User: How does a small helical binder cover a surface where greasy side chains lie among hydroxyls and charges, without stripping water from polar groups and leaving them unpaired? My target is an XRE-family helix-turn-helix transcriptional regulator from Bittarella massiliensis, possibly just one domain of it.

Target: MVGDKIREIRKEHNMTQEQLAQKIGVKRSVVSKYETGNIVPSIDQLYKIADVFSIWIGELLDNMTGDIIDNVIKKSAGAIVYGALQKEDEEIERTNAKLDIIVEIMFEELNEKGQQVAVERVQELARIAEYRKPSGPSQPQAKESEPDSDPNNA

Starting minibinder: SREEQRRRLRRWFRRNERRVRRALRALREAGEEFPGVDPEALRPAEDELQQFFMVLFEIFVRALDRIDAA

Backbone model:
Amino acid sequence: MVGDKIREIRKEHNMTQEQLAQKIGVKRSVVSKYETGNIVPSIDQLYKIADVFSIWIGELLDNMTGDIIDNVIKKSAGAIVYGALQKEDEEIERTNAKLDIIVEIMFEELNEKGQQVAVERVQELARIAEYRKPSGPSQPQAKESEPDSDPNNA
Amino acid sequence: SREEQRRRLRRWFRRNERRVRRALRALREAGEEFPGVDPEALRPAEDELQQFFMVLFEIFVRALDRIDAA
């Protein structure tokens, strides 16, 4: 946060919160609130702080975006992982339901000859390319066949 | 010079804007790509990024005004 950067630079300059407050025209309690993040300094105050330390205002604001994004991602990671695990469980349950149907028919409705024929029919289906699971994506694909229209843009 | 300051400020804004937009797009795509993820569980994160983008924009406009007024 910008408050952490202000505190860091202030301490590097061996300056107390009171001394910084005097130089930027606020009470010490306001500097304390800036540094804890309770109050975000105005742009005018950020320029005053930058002037006190003889730095460009962008140095106070560098990495602020990264810190915000990292915090947001950390807060949302649990929700993403939980949802992915629940989706995987649902797929397992659907597979088990199919197996339950097959097992019930195989052992409670078919005789031994019918069971043998059922196995043969499943093996026949497995030889039909349309009904097979796709191969993994190990084949090279031209990802760049989608035109990127302009290498000159940033 | 003032033109140099404007150029540095625009680069700063574009760099940070791009990062926020990329993060926001990634959150939205995660909500669509993983149907088990409740989109409402991600909304506070999206709102925080949108609010932060508005803060970035306010900082940019005020800094430009300061450079132009100098």

Reply: It has to match both shape and polarity. In the starting model, the binder's first helix lays W12 against target W56 and L61 and pairs R15 with target D62. Its second helix sets F52 against target M64, T65 and I68. All structures and all gains or losses in binding here are computed, with no measurement to confirm them. Each design is compared with the best so far, the template.

User: What does E48->M/F52->V do?

Reply: Predicted affinity falls. Binder E48 originally rests on target V72, near the patch that F52 covers. Valine may be too small to replace the ring, but the variant cannot be placed reliably, so its contacts are unknown.

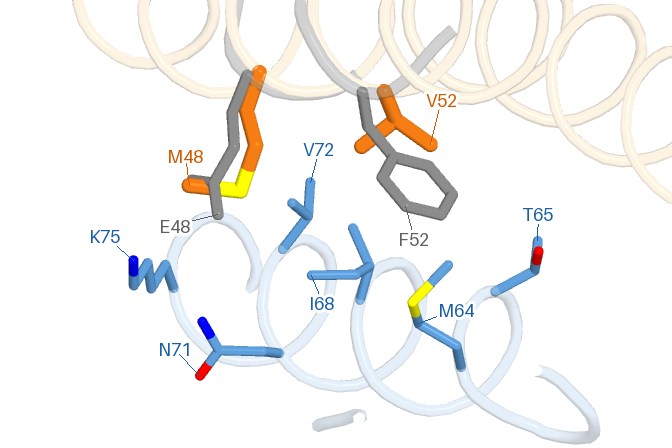
E48->M/F52->V near target M64, T65, I68 and V72, with old side chains gray, new ones orange and target residues blue. The close-ups each come from a single predicted structure, whose polar contacts are dashed; the text counts only contacts that most of the models share.

User: And F52->I/L56->N?

Reply: The modelled interaction gets weaker. The binder gives up its ring at 52, and a leucine that grazes target T65 becomes polar. Losing nonpolar surface is a plausible cause, though there is no dependable structure to check that against.

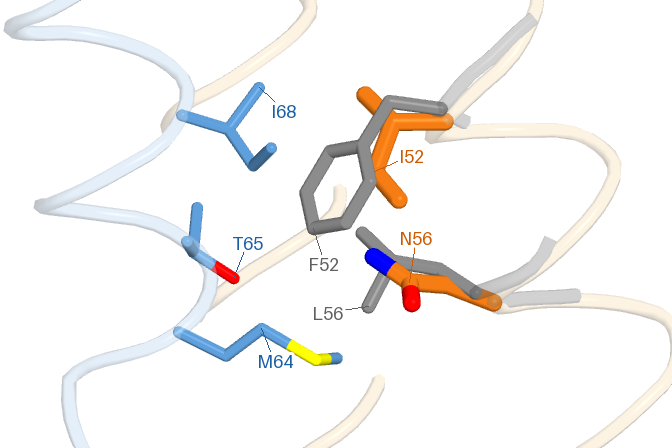
F52->I/L56->N beside target M64, T65 and I68.

User: What about R8->H/R18->A, in the first helix?

Reply: Predicted affinity decreases. Binder R8 lies against target W56, while R18 has no lasting partner. Histidine may not reach the tryptophan as arginine does, but how this variant sits is uncertain.

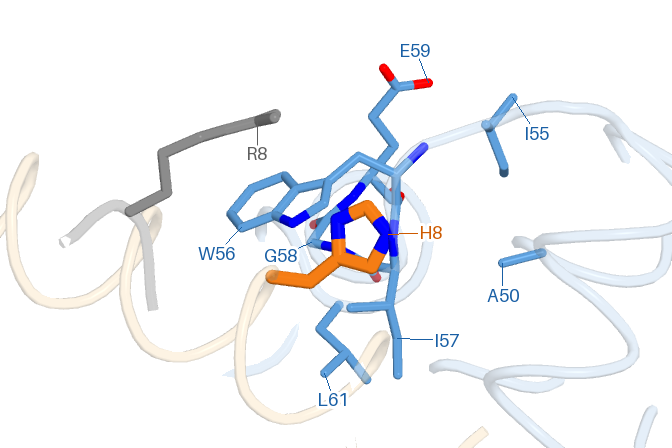
R8->H with target W56 and its neighbours.

User: How does F52->Y/A63->E fare?

Reply: Predicted affinity rises sharply, and this becomes the template. Binder Y52 keeps a ring against target T65 and I68 and adds hydrogen bonds to the side chain and backbone of T65. Where A63 only brushes target Y47, E63 leans on it and hydrogen-bonds to both Y47 and target W56. Each substitution seems to satisfy polar groups while covering surface, but their contributions cannot be separated.

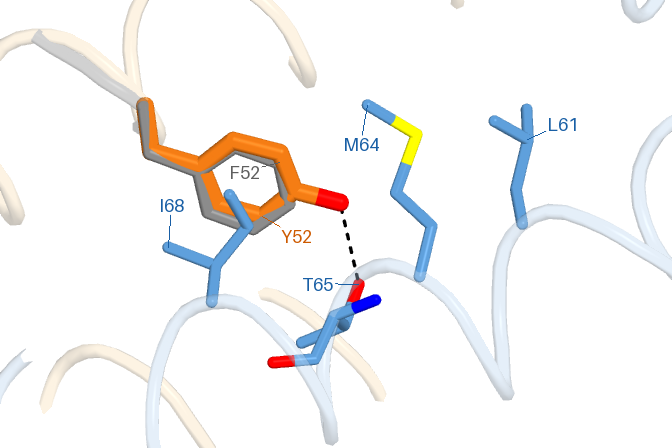
F52->Y among target L61, M64, T65 and I68.

User: What follows from V20->N/E48->L?

Reply: The modelled interaction weakens. In the template, E48 forms a salt bridge with target K75. Leucine touches target I68 and V72 but cannot pair with a charge. Binder N20 loses valine's faint contact with target T65 and I69, and N16 stops resting on T65. The added grease apparently does not repay these losses.

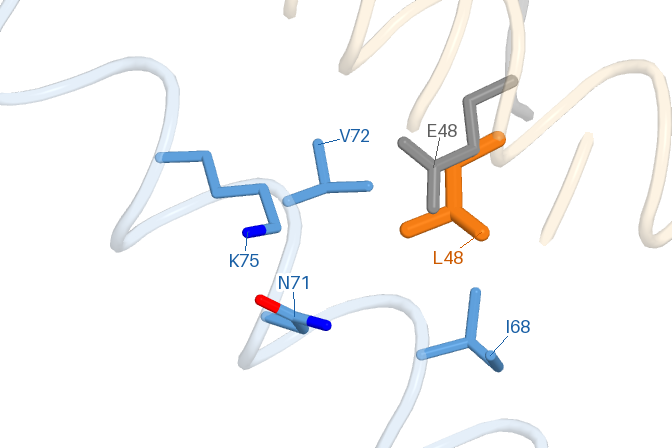
E48->L near target I68, V72 and K75.

User: And L9->Q/Y52->E?

Reply: This lowers predicted affinity. Binder Q9 touches target W56 as leucine does, and E52 still meets target T65 and I68, but the hydrogen bond to the T65 backbone disappears. That could reflect charged glutamate's inability to donate one. Binder N16 and R19 also lose contacts with T65.

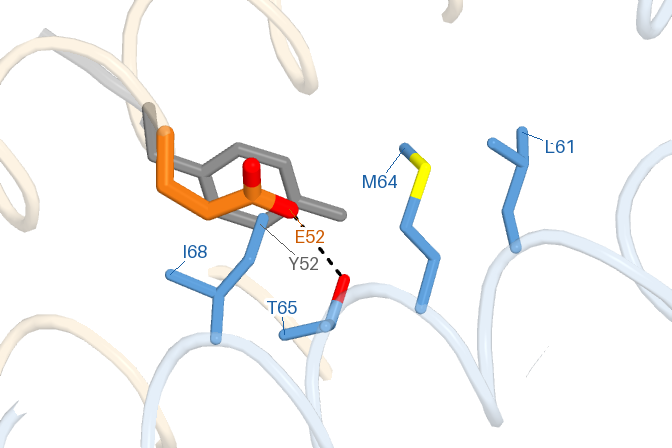
Y52->E beside target M64, T65 and I68.

User: What happens with R15->K/Y52->D?

Reply: Predicted affinity falls steeply. The substitutions alter both the binder's salt-bridge partner for target D62 and its ring on target T65 and I68. No trustworthy arrangement emerges, so it is only an inference that short, charged aspartate suits this partly greasy patch poorly.

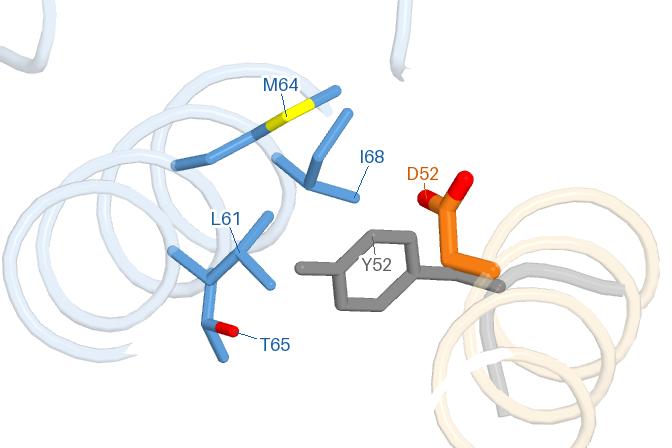
Y52->D with target L61, M64, T65 and I68.

User: And with Y52->T/R66->Y?

Reply: The modelled interaction gets much weaker. Binder T52 touches target I68 but loses tyrosine's hydrogen bonds to target T65, and binder R19 slips off T65 too. Y66 finds no stable partner, where R66 skims target Y47. A hydroxyl at 52 seems insufficient without the ring that positions it.

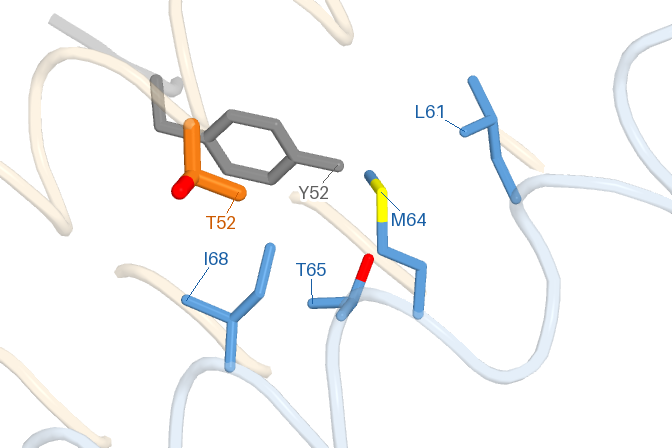
Y52->T near target T65 and I68.

User: How about L27->Q/E48->G?

Reply: Predicted affinity decreases. Binder Q27 turns leucine's marginal contacts into packing with target V72 and a hydrogen bond to target S76. Glycine, however, gives up E48's hold on target V72 and K75 and may loosen the helix, which could outweigh that gain.

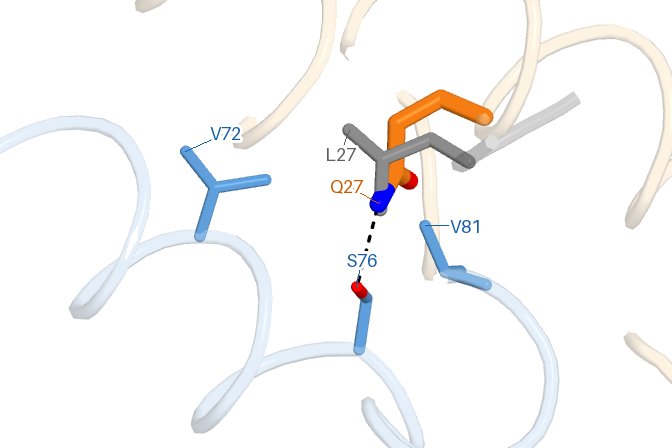
L27->Q near target V72, S76 and V81.

User: What does N16->Q/F34->H do?

Reply: Predicted affinity increases, and both substitutions enter the template. Binder Q16 hydrogen-bonds to target D62 and T65, as asparagine does, and H34 in the loop takes over phenylalanine's place on target I80. The contacts do not explain the gain.

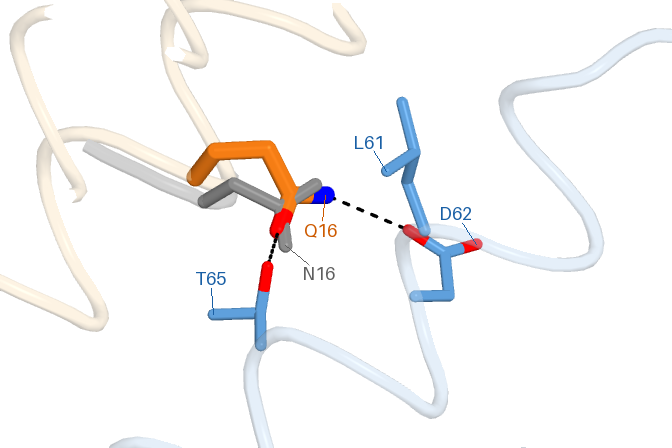
N16->Q beside target L61, D62 and T65.

User: And Q16->N/R62->S?

Reply: The modelled interaction gets weaker. Binder N16 keeps the same hydrogen-bond partners, but serine loses R62's salt bridge to target D44 and its contact with target Y47. The binder also shifts, drawing Y52 away from target M64. With both positions changed, this does not isolate the value of glutamine.

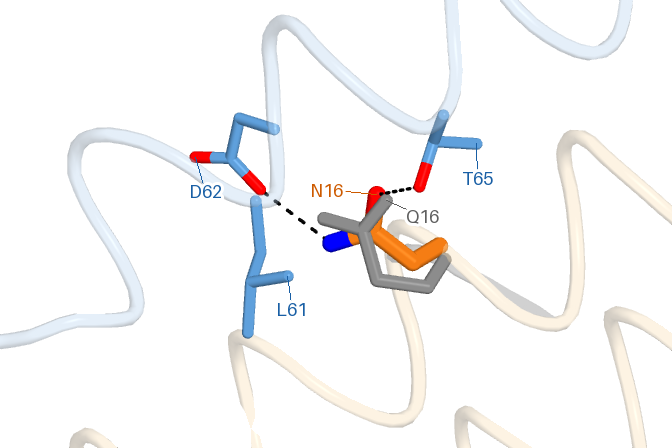
Q16->N with target L61, D62 and T65.

User: What comes of V55->Q/I59->V?

Reply: The modelled interaction gets stronger, so the template takes on both. Binder Q55 stays against target I43, while V59 retains isoleucine's contacts with target I43 and L61 and also meets target Y47. A smaller side chain may let the helix settle more snugly, though either substitution could be responsible.

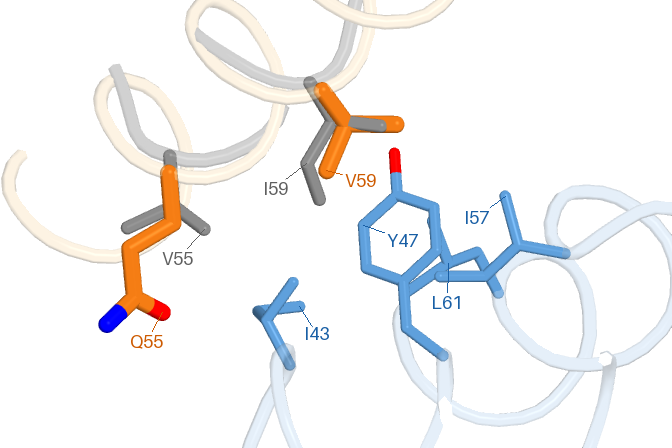
V55->Q/I59->V among target I43, Y47, I57 and L61.

User: How does R19->L/A30->Y compare?

Reply: Predicted affinity falls. Binder L19 still touches target T65 but cannot make arginine's hydrogen bond to the backbone of target D62. Y30 covers target I80 more fully than alanine, and the binder moves. The missing bond or the added bulk might be the cost.

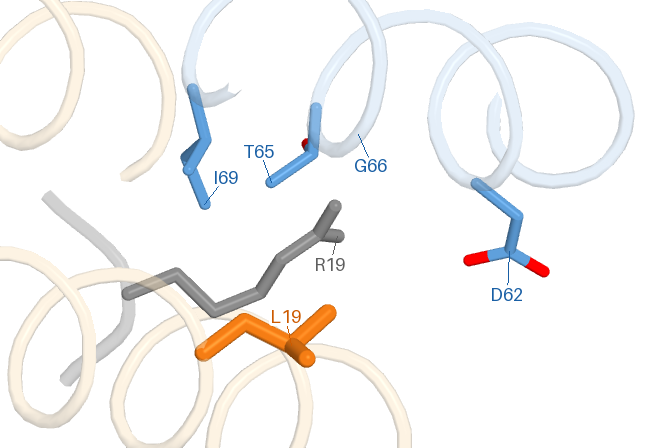
R19->L near target D62, T65, G66 and I69.

User: And Q16->R/A45->I?

Reply: There is a large decrease in predicted affinity. Binder R16 trades glutamine's hydrogen bonds for a salt bridge to target D62, while R15 and R19 lose their bonds to that residue, suggesting that the arginines compete. I45 presses on target V72 and K75, where alanine makes little contact, and may crowd binder E48, which leaves V72.

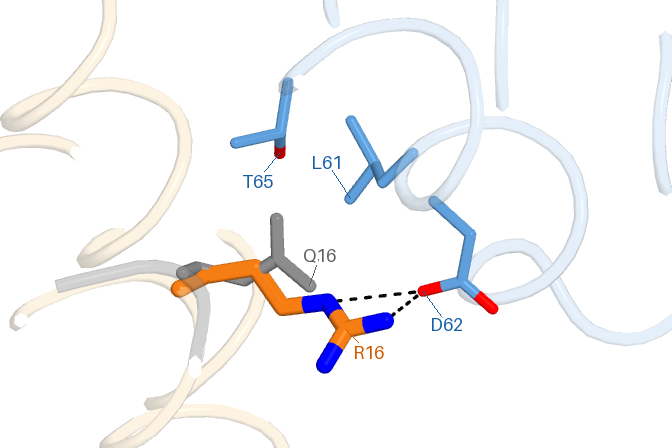
Q16->R beside target L61, D62 and T65.

User: What about R19->K/L27->S?

Reply: The modelled interaction weakens. Binder K19 keeps the charge and the contact with target T65, but the bond to the backbone of target D62 goes, as does binder R15's salt bridge. New hydrogen bonds from S27 to target S76 and from E48 to target N71 apparently do not compensate.

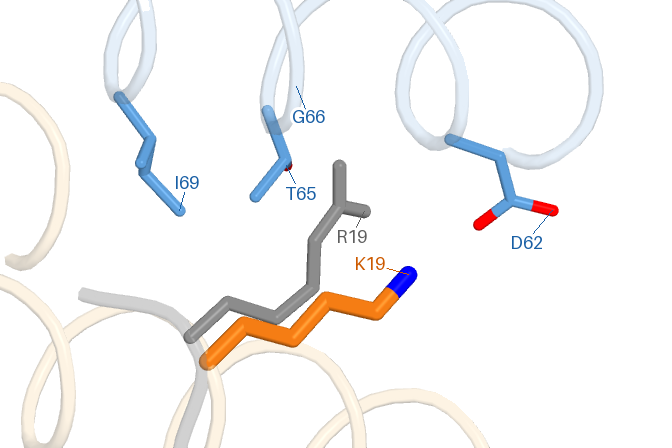
R19->K with target D62, T65, G66 and I69.

User: And A41->F/R62->H?

Reply: Predicted affinity is essentially unchanged, and the template stays. Binder F41 reaches target G83, whereas alanine only grazes target A79. H62 preserves arginine's contact with target Y47 and adds a hydrogen bond to it. These extra contacts bring no evident net benefit.

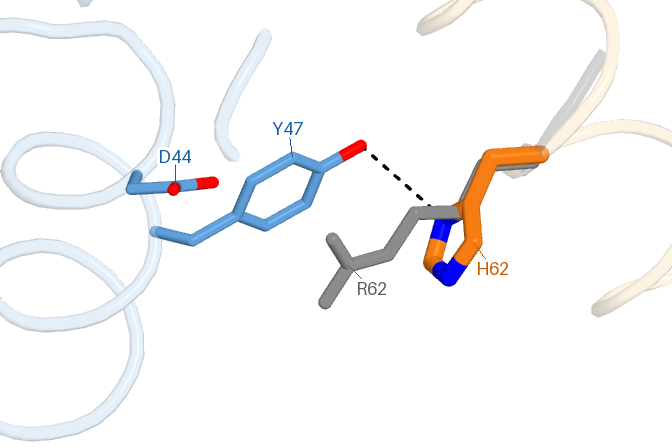
R62->H near target D44 and Y47.

User: Which design comes out best overall?

Reply: The one carrying N16->Q/F34->H/F52->Y/V55->Q/I59->V/A63->E. Its predicted affinity is far above that of the start, and its interface is modelled with confidence.

Final sequence: SREEQRRRLRRWFRRQERRVRRALRALREAGEEHPGVDPEALRPAEDELQQYFMQLFEVFVRELDRIDAA

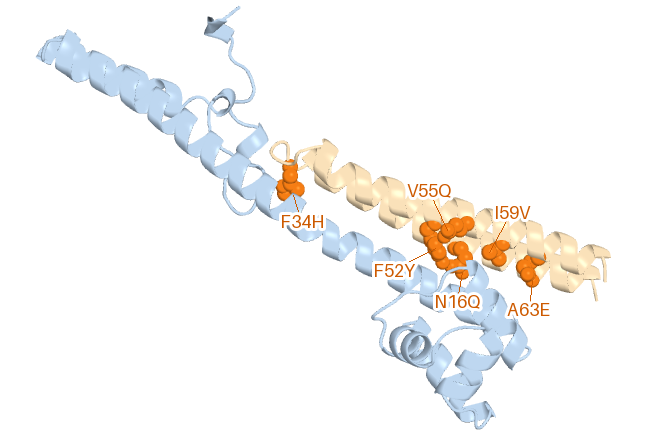
The whole final complex, with the target pale blue, the binder pale orange and side chains that differ from the start as orange spheres.

User: So what does this target want from a binder?

Reply: The predictions favor nonpolar packing combined with well-placed polar groups, although the paired substitutions leave each residue's share an inference. At the centre they favor tyrosine at binder 52, covering target M64, T65 and I68 while hydrogen-bonding to T65. Along the same helix, they favor glutamate at 63 for target Y47 and W56, glutamate at 48 for target K75, and Q55 with a compact V59 against target I43.

On the first helix, binder W12 covers target W56 and L61 and joins R15, Q16 and R19 around target D62. Binder A23 and L49 supply nonpolar contact with target I69, and loop residues H34 and V37 cover target I80.

The predictions argue against small or acidic replacements at binder 52, removing the charge at 48, exchanging R19 for leucine or lysine, and crowding another arginine in at 16. A new contact tends not to help when the same design breaks an existing polar one.